User: What surface does this nanobody cover on its target, a Uma2 family endonuclease from Cyanophyceae?
Target sequence: MVNTAIQRLTFEEYLTYDDGTDHHYELVDGCPVLMNPPTIEHFLITKFLEQGLDAEIRRLSLPWLTFREAGVRTGFSKSRLTDLCIVTKEQAKELLGQSAVFQTAPLLIVEVVSPDSIKSLSEKPQWTKLKSRLRKFSDRL
Starting nanobody: QVQLQESGGGLVQAGGSLRLSCAVSGIIVSFINMYWYRQAPGKQRELVAIILTNGDTLYADSAKGRFTISRDNTKNTVYLQMDNLKPEDTAVYYCNAGFSKRAYWGQGTQVTVSS

Predicted structure:
Amino acid sequence: MVNTAIQRLTFEEYLTYDDGTDHHYELVDGCPVLMNPPTIEHFLITKFLEQGLDAEIRRLSLPWLTFREAGVRTGFSKSRLTDLCIVTKEQAKELLGQSAVFQTAPLLIVEVVSPDSIKSLSEKPQWTKLKSRLRKFSDRL
Amino acid sequence: QVQLQESGGGLVQAGGSLRLSCAVSGIIVSFINMYWYRQAPGKQRELVAIILTNGDTLYADSAKGRFTISRDNTKNTVYLQMDNLKPEDTAVYYCNAGFSKRAYWGQGTQVTVSS
């Protein structure tokens, strides 16, 4: 008999996974992986970026929303927690009636790794304009 | 620890109104996206309304125009105002603080709408 202390979760099981704690998990090849809580500096940087992104989205009248700490499905049995992402209003509506984990790629994913840097992923042309504005905010810190 | 406590459910006639409350401790409600879900008997739990950190809101089509999500930062409480209720709105309603903890549910509050 193979003793497996941790069984793999389907994505659907992950969406309802609850071990009775306040811990946050990613799904890596079916395994829930514990995420470290953010530091106060990380939280404040993320908040600053969110406010800047919201301001630019509003200024450009784009039908986009920012989501803090959203889950994003990246494979059949894979889900990542993002620091911040930008989605369309239509993608956000797809969450309605189900869990708050995006099953399609966001327009932009932002990962905060240091006070003066941003990692992002985007396949949309408007992302370049927002990224340039983010660089300007980061430079002013 | 983050804790969520729903209240304000009950029995109401169709066309009536209820205001649900979600008292939150352990996190400031304006710092995180907040969600209302509902689950009718024999159905999957569905996301009904979202309030984002910046105050923007989103609603399921079934709730749009009738439900309003809001928050009171002084009381650290999120609300769901439900107007023009229909029998189809009968469900247990849950609030959720929203990232990977969407699977963390309180007891919920029962809403029953009679015809």

Reply: It covers a mixed surface: a strand carrying the target's Leu65, Phe67 and Arg68, a helix bearing Phe43, Glu50 and Asp54, the stretch from Leu95 to Gly97, and loop residues His24 and Glu69. Numbering is sequential along each chain, with no antibody scheme. All structures and outcomes here come from computation, without experimental testing.

User: What does methionine in place of Leu52, in the binder's CDR2, do?

Reply: It is predicted to be harmful. Leucine lies against the target's Leu65 and Phe67, whereas the variant cannot be placed reliably. Both side chains are hydrophobic, so leucine's compact, branched shape may be what suits this patch.

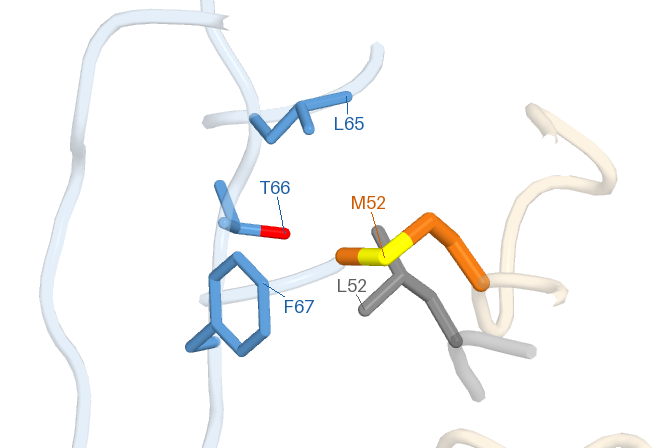
Methionine in place of Leu52 near the target's Leu65, Thr66 and Phe67, with the old side chain gray, the new one orange and target residues blue. In every panel, a dashed line is a polar contact in that particular model; the text counts only contacts that most of the models share.

User: And glutamate in place of Phe99, in CDR3?

Reply: Computed binding goes down sharply from the starting design. The ring rests against the target's His24 and Glu69, and the variant has no dependable pose. Bringing a negative charge toward Glu69 while removing a broad nonpolar surface is a plausible cause.

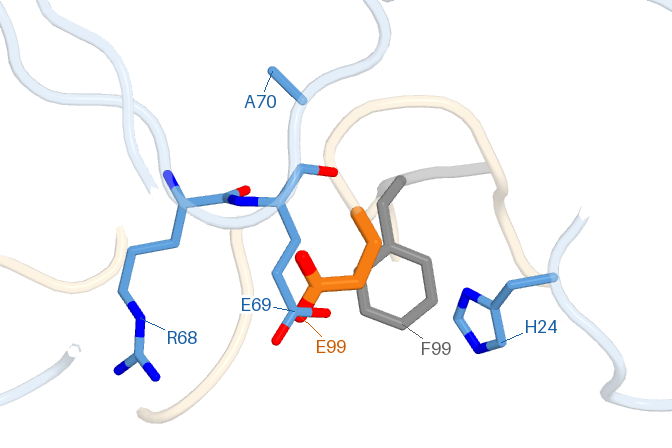
Glutamate in place of Phe99, overlaid on the earlier pose, with the target's His24, Arg68 and Glu69.

User: How about methionine in place of Tyr59, in CDR2?

Reply: This variant is expected to be a much stronger binder and becomes the best design so far. Either side chain only grazes the target's Leu96, so local contacts do not explain the gain. The pose shifts, however: the binder's Phe31, Tyr35 and Tyr37 now meet the target's Lys47, Phe67 and Ser99, respectively. The benefit may come from this reseating.

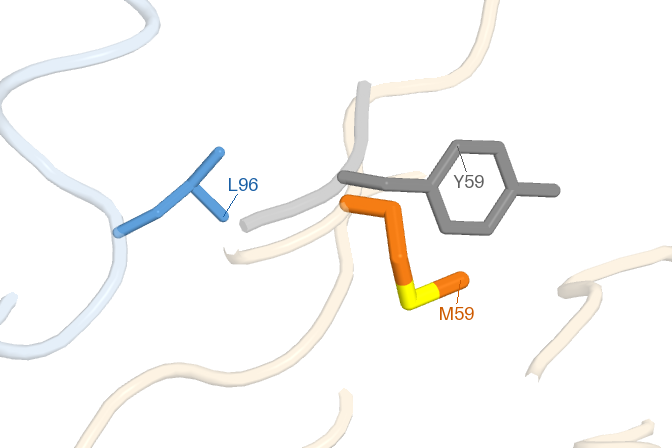
Methionine in place of Tyr59 beside the target's Leu96.

User: With Met59 kept, what about histidine in place of Thr53, in CDR2?

Reply: Computed binding goes down, so threonine stays. Both residues touch the target's Glu50 and hydrogen-bond to it, but the binder's Tyr35 loses contact with the target's Phe67. The larger ring may disturb the fit nearby even while preserving the hydrogen bond.

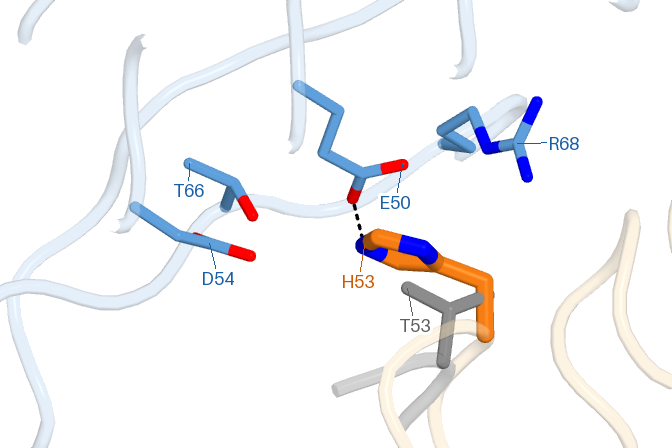
Histidine in place of Thr53 near the target's Glu50, Asp54 and Arg68.

User: What happens with aspartate in place of Phe31, in CDR1?

Reply: The mutation is predicted to be helpful and joins Met59 in the best design so far. Phenylalanine touches the target's Phe43 and Lys47, with a backbone hydrogen bond to Arg68. Aspartate keeps that bond and the Phe43 contact, and forms a salt bridge with Lys47. The binder's Lys101 also reaches the target's Pro38. A polar group may suit the lysine's surroundings better than a bare ring.

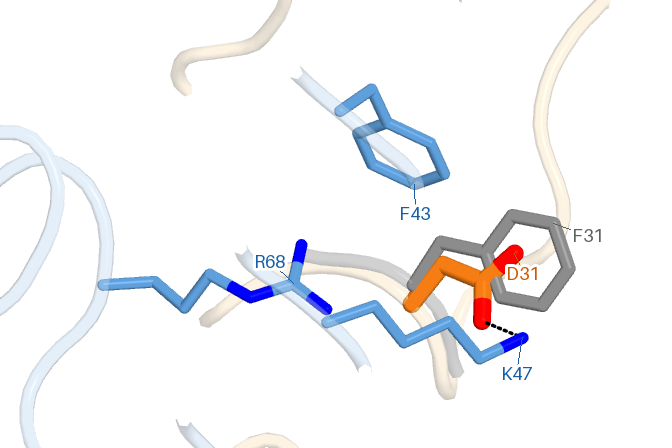
Aspartate in place of Phe31 with the target's Phe43, Lys47 and Arg68.

User: And aspartate in place of Asn33, in the same loop?

Reply: A much weaker binder is expected. The hydrogen bond to the backbone of the target's Arg68 survives, but the new negative charge sits close to its Glu50. The framework's Tyr37 and Leu47 also lose contacts around the target's Ser99 and Ala100. Since the two side chains are nearly identical in shape, repulsion is the likely explanation.

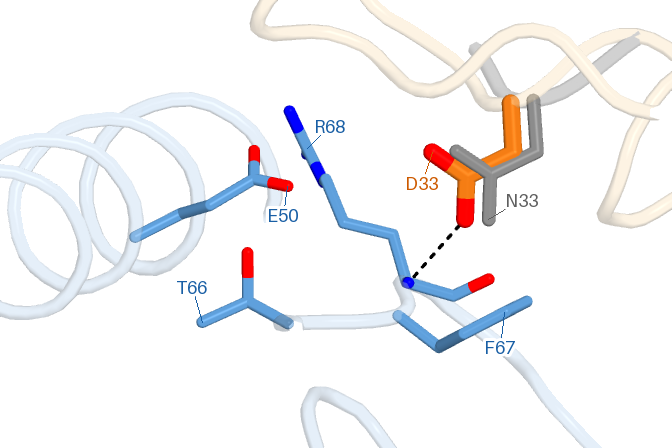
Aspartate in place of Asn33 near the target's Glu50, Phe67 and Arg68.

User: What if serine in place of Tyr35, histidine in place of Leu52 and asparagine in place of Lys101 are combined, one in each CDR?

Reply: Together they are predicted to be very harmful. Serine gives up tyrosine's contact with the target's Ala100. Histidine keeps Leu65 and hydrogen-bonds to Thr66, but leaves Phe67. Asparagine stays by the target's His24 and Leu81, yet loses lysine's salt bridge to Asp83 and its contacts with Met35 and Pro38. The pose shifts, and new contacts, including a salt bridge from the binder's Asp56 to the target's Lys89, apparently fail to compensate. No single mutation can be blamed.

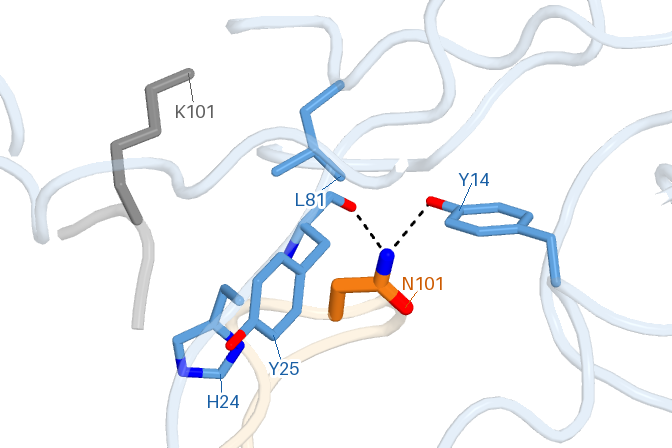
Asparagine in place of Lys101, with the old binder overlaid on the new pose, near the target's His24, Tyr25 and Leu81.

User: How does a variant fare with arginine in place of Asn33, tyrosine in place of Leu58 and tyrosine in place of Phe99?

Reply: Computed binding falls steeply. In the best design so far, Asn33 bonds to the backbone of the target's Arg68, Leu58 in CDR2 touches its Leu65, Ala92 and Leu96, and Phe99 now rests on its Phe43. All three replacements are larger, so crowding is possible, but the variant's placement is too uncertain to tell.

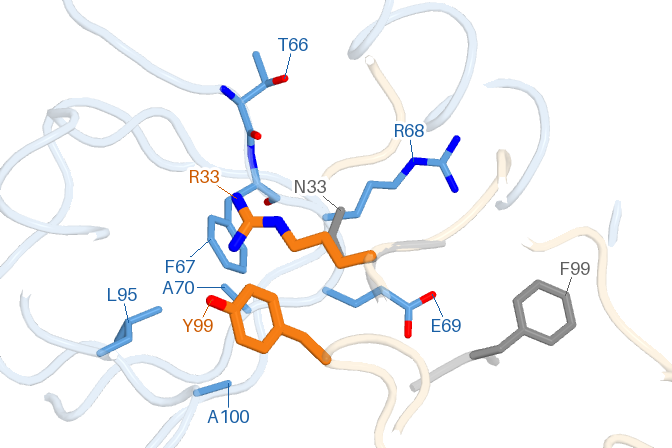
Tyrosine in place of Phe99 and arginine in place of Asn33, overlaid on the earlier pose, near the target's Phe67, Arg68 and Glu69.

User: What about isoleucine in place of Leu52, glutamine in place of Leu58 and leucine in place of Lys101?

Reply: This variant is expected to bind far more weakly, and no trustworthy pose emerges. The two original leucines cover hydrophobic ground around the target's Leu65, while Lys101 pairs with its Asp83. The mutations reshape one leucine, make the other polar and remove the charge; any of these could matter.

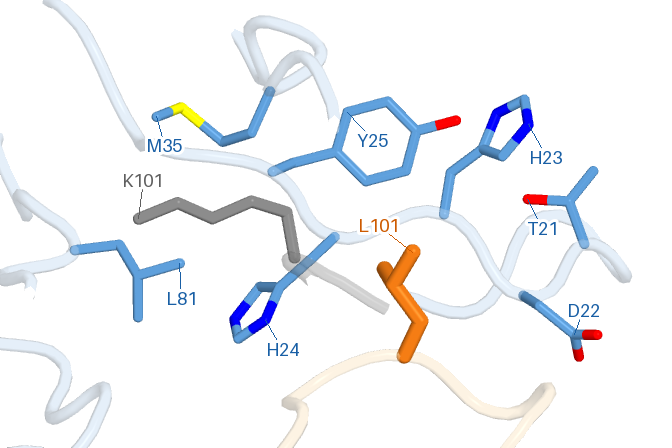
Leucine in place of Lys101, overlaid on the earlier pose, near the target's His24, Met35 and Leu81.

User: Within CDR3, what about lysine in place of Gly98, leucine in place of Ser100 and proline in place of Ala103?

Reply: Computed binding goes up, and all three enter the best design so far. Glycine only brushes the target's Glu69, whereas lysine lies against His24. Leucine keeps serine's contact with the target's Pro38 and adds Phe43. Proline trades alanine's backbone hydrogen bond with the target's Asp22 for contact with His24. The binder's Asp31, Ile32 and Ala60 also gain contacts, though Leu58 leaves the target's Leu96. Fuller nonpolar coverage and a stiffer loop may both contribute, but the credit belongs to the set.

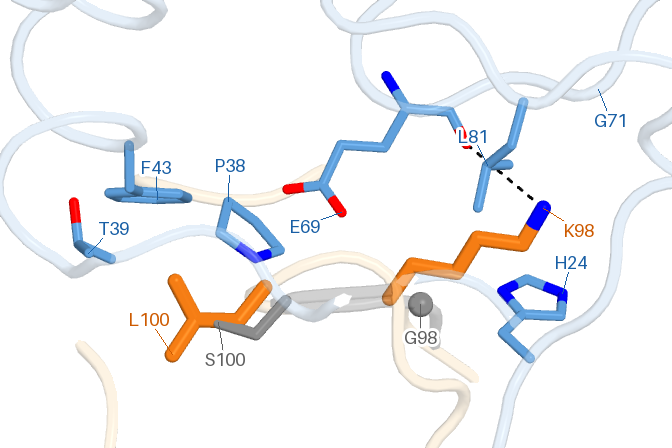
Leucine in place of Ser100 and lysine in place of Gly98, with the target's His24, Pro38, Phe43 and Glu69.

User: From there, what follows from glycine in place of Asp31, serine in place of Leu52 and arginine in place of Lys98?

Reply: The combination is predicted to be strongly harmful, and its position on the target is unresolved. Glycine cannot reproduce aspartate's side-chain contacts with the target's Phe43 and Lys47, and serine offers little to cover Leu65 and Phe67. Arginine retains the charge of the lysine beside His24, but its own effect cannot be separated.

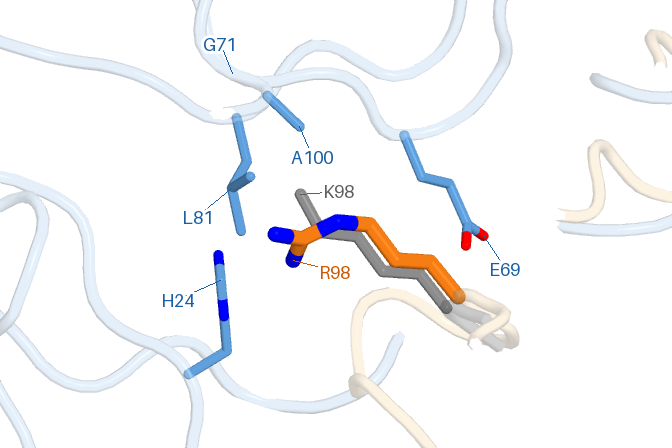
Arginine in place of Lys98 near the target's His24, Glu69 and Leu81.

User: And aspartate in place of Phe99 alone?

Reply: Computed binding drops a long way. The ring's contact with the target's Phe43 disappears, and aspartate forms a salt bridge with Arg68 while sitting near the like-charged Glu69. The binder's Asp31, Ile32 and Tyr35 each lose a contact too. As with glutamate, an acid seems a poor substitute for the aromatic ring, even with a positive partner available.

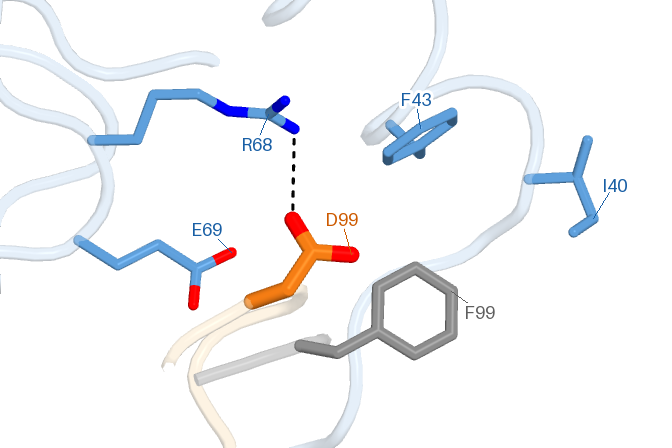
Aspartate in place of Phe99 with the target's Phe43, Arg68 and Glu69.

User: How about leucine in place of Ile32, phenylalanine in place of Tyr35 and tyrosine in place of Leu52?

Reply: The expected result is a far weaker binder. Ile32 in CDR1 touches the target's Phe43, Tyr35 its Phe67 and Ala100, and Leu52 its Leu65 and Phe67. The variant has no convincing pose, leaving the cause open, although these mostly conservative swaps suggest that hydrophobicity alone is not enough.

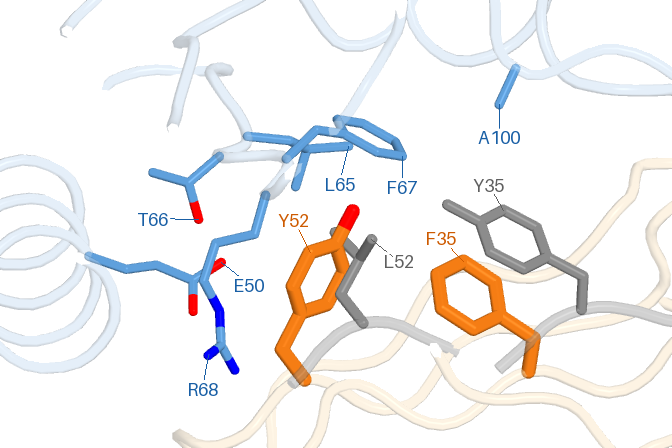
Tyrosine in place of Leu52 and phenylalanine in place of Tyr35, near the target's Leu65, Phe67 and Ala100.

User: What of leucine in place of Ile32, glycine in place of Asp56 and proline in place of Phe99?

Reply: These mutations are predicted to be very harmful as a group. Ile32 and Phe99 both lean on the target's Phe43, and Asp56 in CDR2 touches its Leu65. Altering both Phe43 partners and the backbone flexibility of two loops could be disruptive, but the new contacts cannot be modelled with confidence.

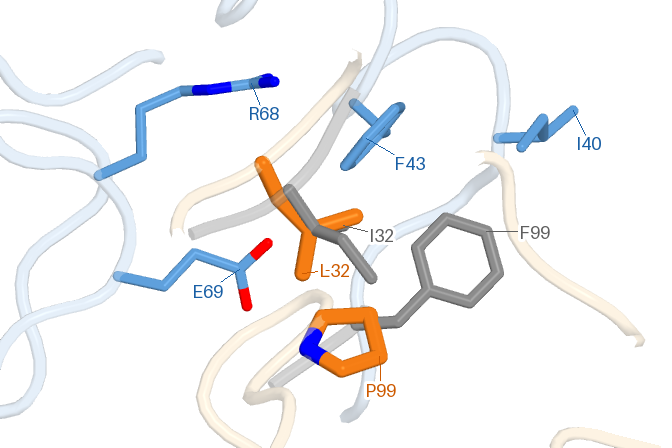
Proline in place of Phe99 and leucine in place of Ile32, overlaid on the earlier pose, near the target's Ile40, Phe43 and Arg68.

User: What does tyrosine in place of Asp31 do?

Reply: It is predicted to be harmless, with no clear gain, so aspartate stays. Tyrosine loses the salt bridge but still touches the target's Phe43 and Lys47 and keeps the backbone hydrogen bond to Arg68. The charge pair therefore looks dispensable, perhaps because a ring with a polar tip serves equally well.

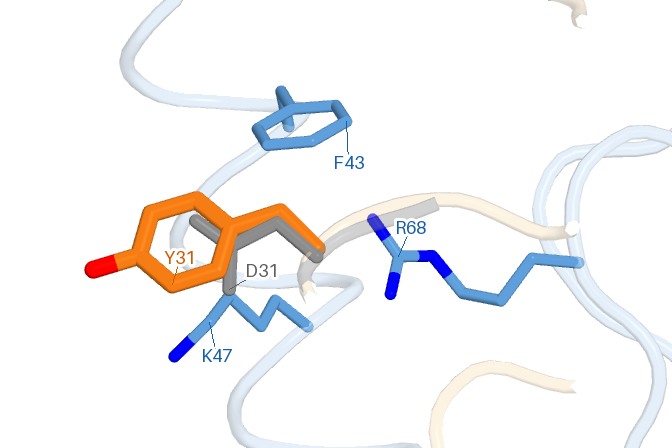
Tyrosine in place of Asp31 with the target's Phe43, Lys47 and Arg68.

User: And leucine in place of Asn54, in CDR2?

Reply: Computed binding stays about level, and asparagine is retained. Leucine gives up the hydrogen bond to the target's Asp54 but touches both that residue and Glu50. Elsewhere, the binder's Leu58, Lys101 and Arg102 gain contacts while Asp31, Ile32 and Thr53 lose some, changes that may roughly cancel.

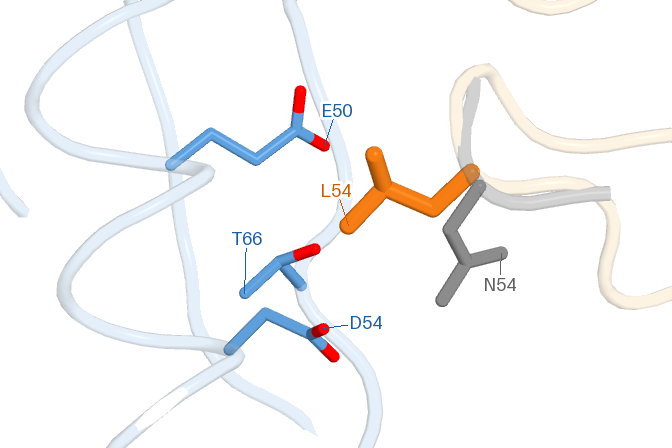
Leucine in place of Asn54 near the target's Glu50, Asp54 and Thr66.

User: Which design is best overall?

Reply: The one carrying Asp31, Met59, Lys98, Leu100 and Pro103. It is expected to be a much stronger binder than the start, with a confidently modelled interface.
Final nanobody: QVQLQESGGGLVQAGGSLRLSCAVSGIIVSDINMYWYRQAPGKQRELVAIILTNGDTLMADSAKGRFTISRDNTKNTVYLQMDNLKPEDTAVYYCNAKFLKRPYWGQGTQVTVSS

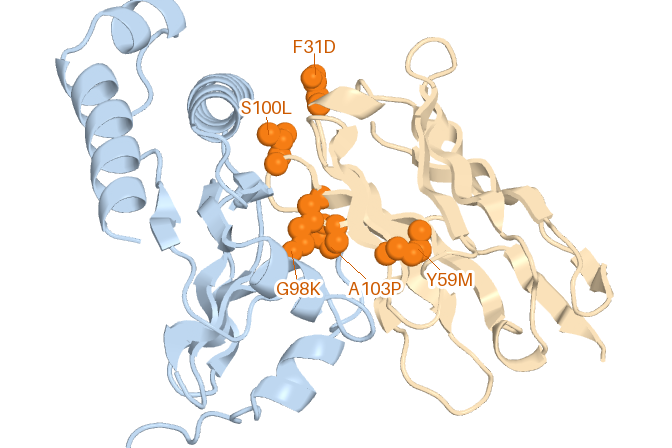
The whole final complex, with the target pale blue, the binder pale orange and side chains that differ from the start as orange spheres.

User: What does this target want from a binder?

Reply: The predictions favor well-fitted nonpolar coverage of two patches. Around the target's Phe43 and Pro38, that means the binder's Ile32, an aromatic Phe99 and Leu100, the last supported only together with Lys98 and Pro103 beside the target's His24. Across the target's Leu65, Phe67 and Leu96, it means Leu52, Tyr35, Ile50 and framework Leu47, with methionine preferred to tyrosine at binder position 59, probably indirectly.

Among the binder's polar residues, the favored arrangement has neutral Asn33 at the target's Arg68 backbone, small Thr53 at its Glu50 and positive Lys101 at its Asp83. Binder position 31 accepts aspartate or tyrosine, and position 54 asparagine or leucine. The predictions argue against acids at binder positions 33 and 99, histidine at 53 and replacing Leu52, though only methionine is assessed there on its own.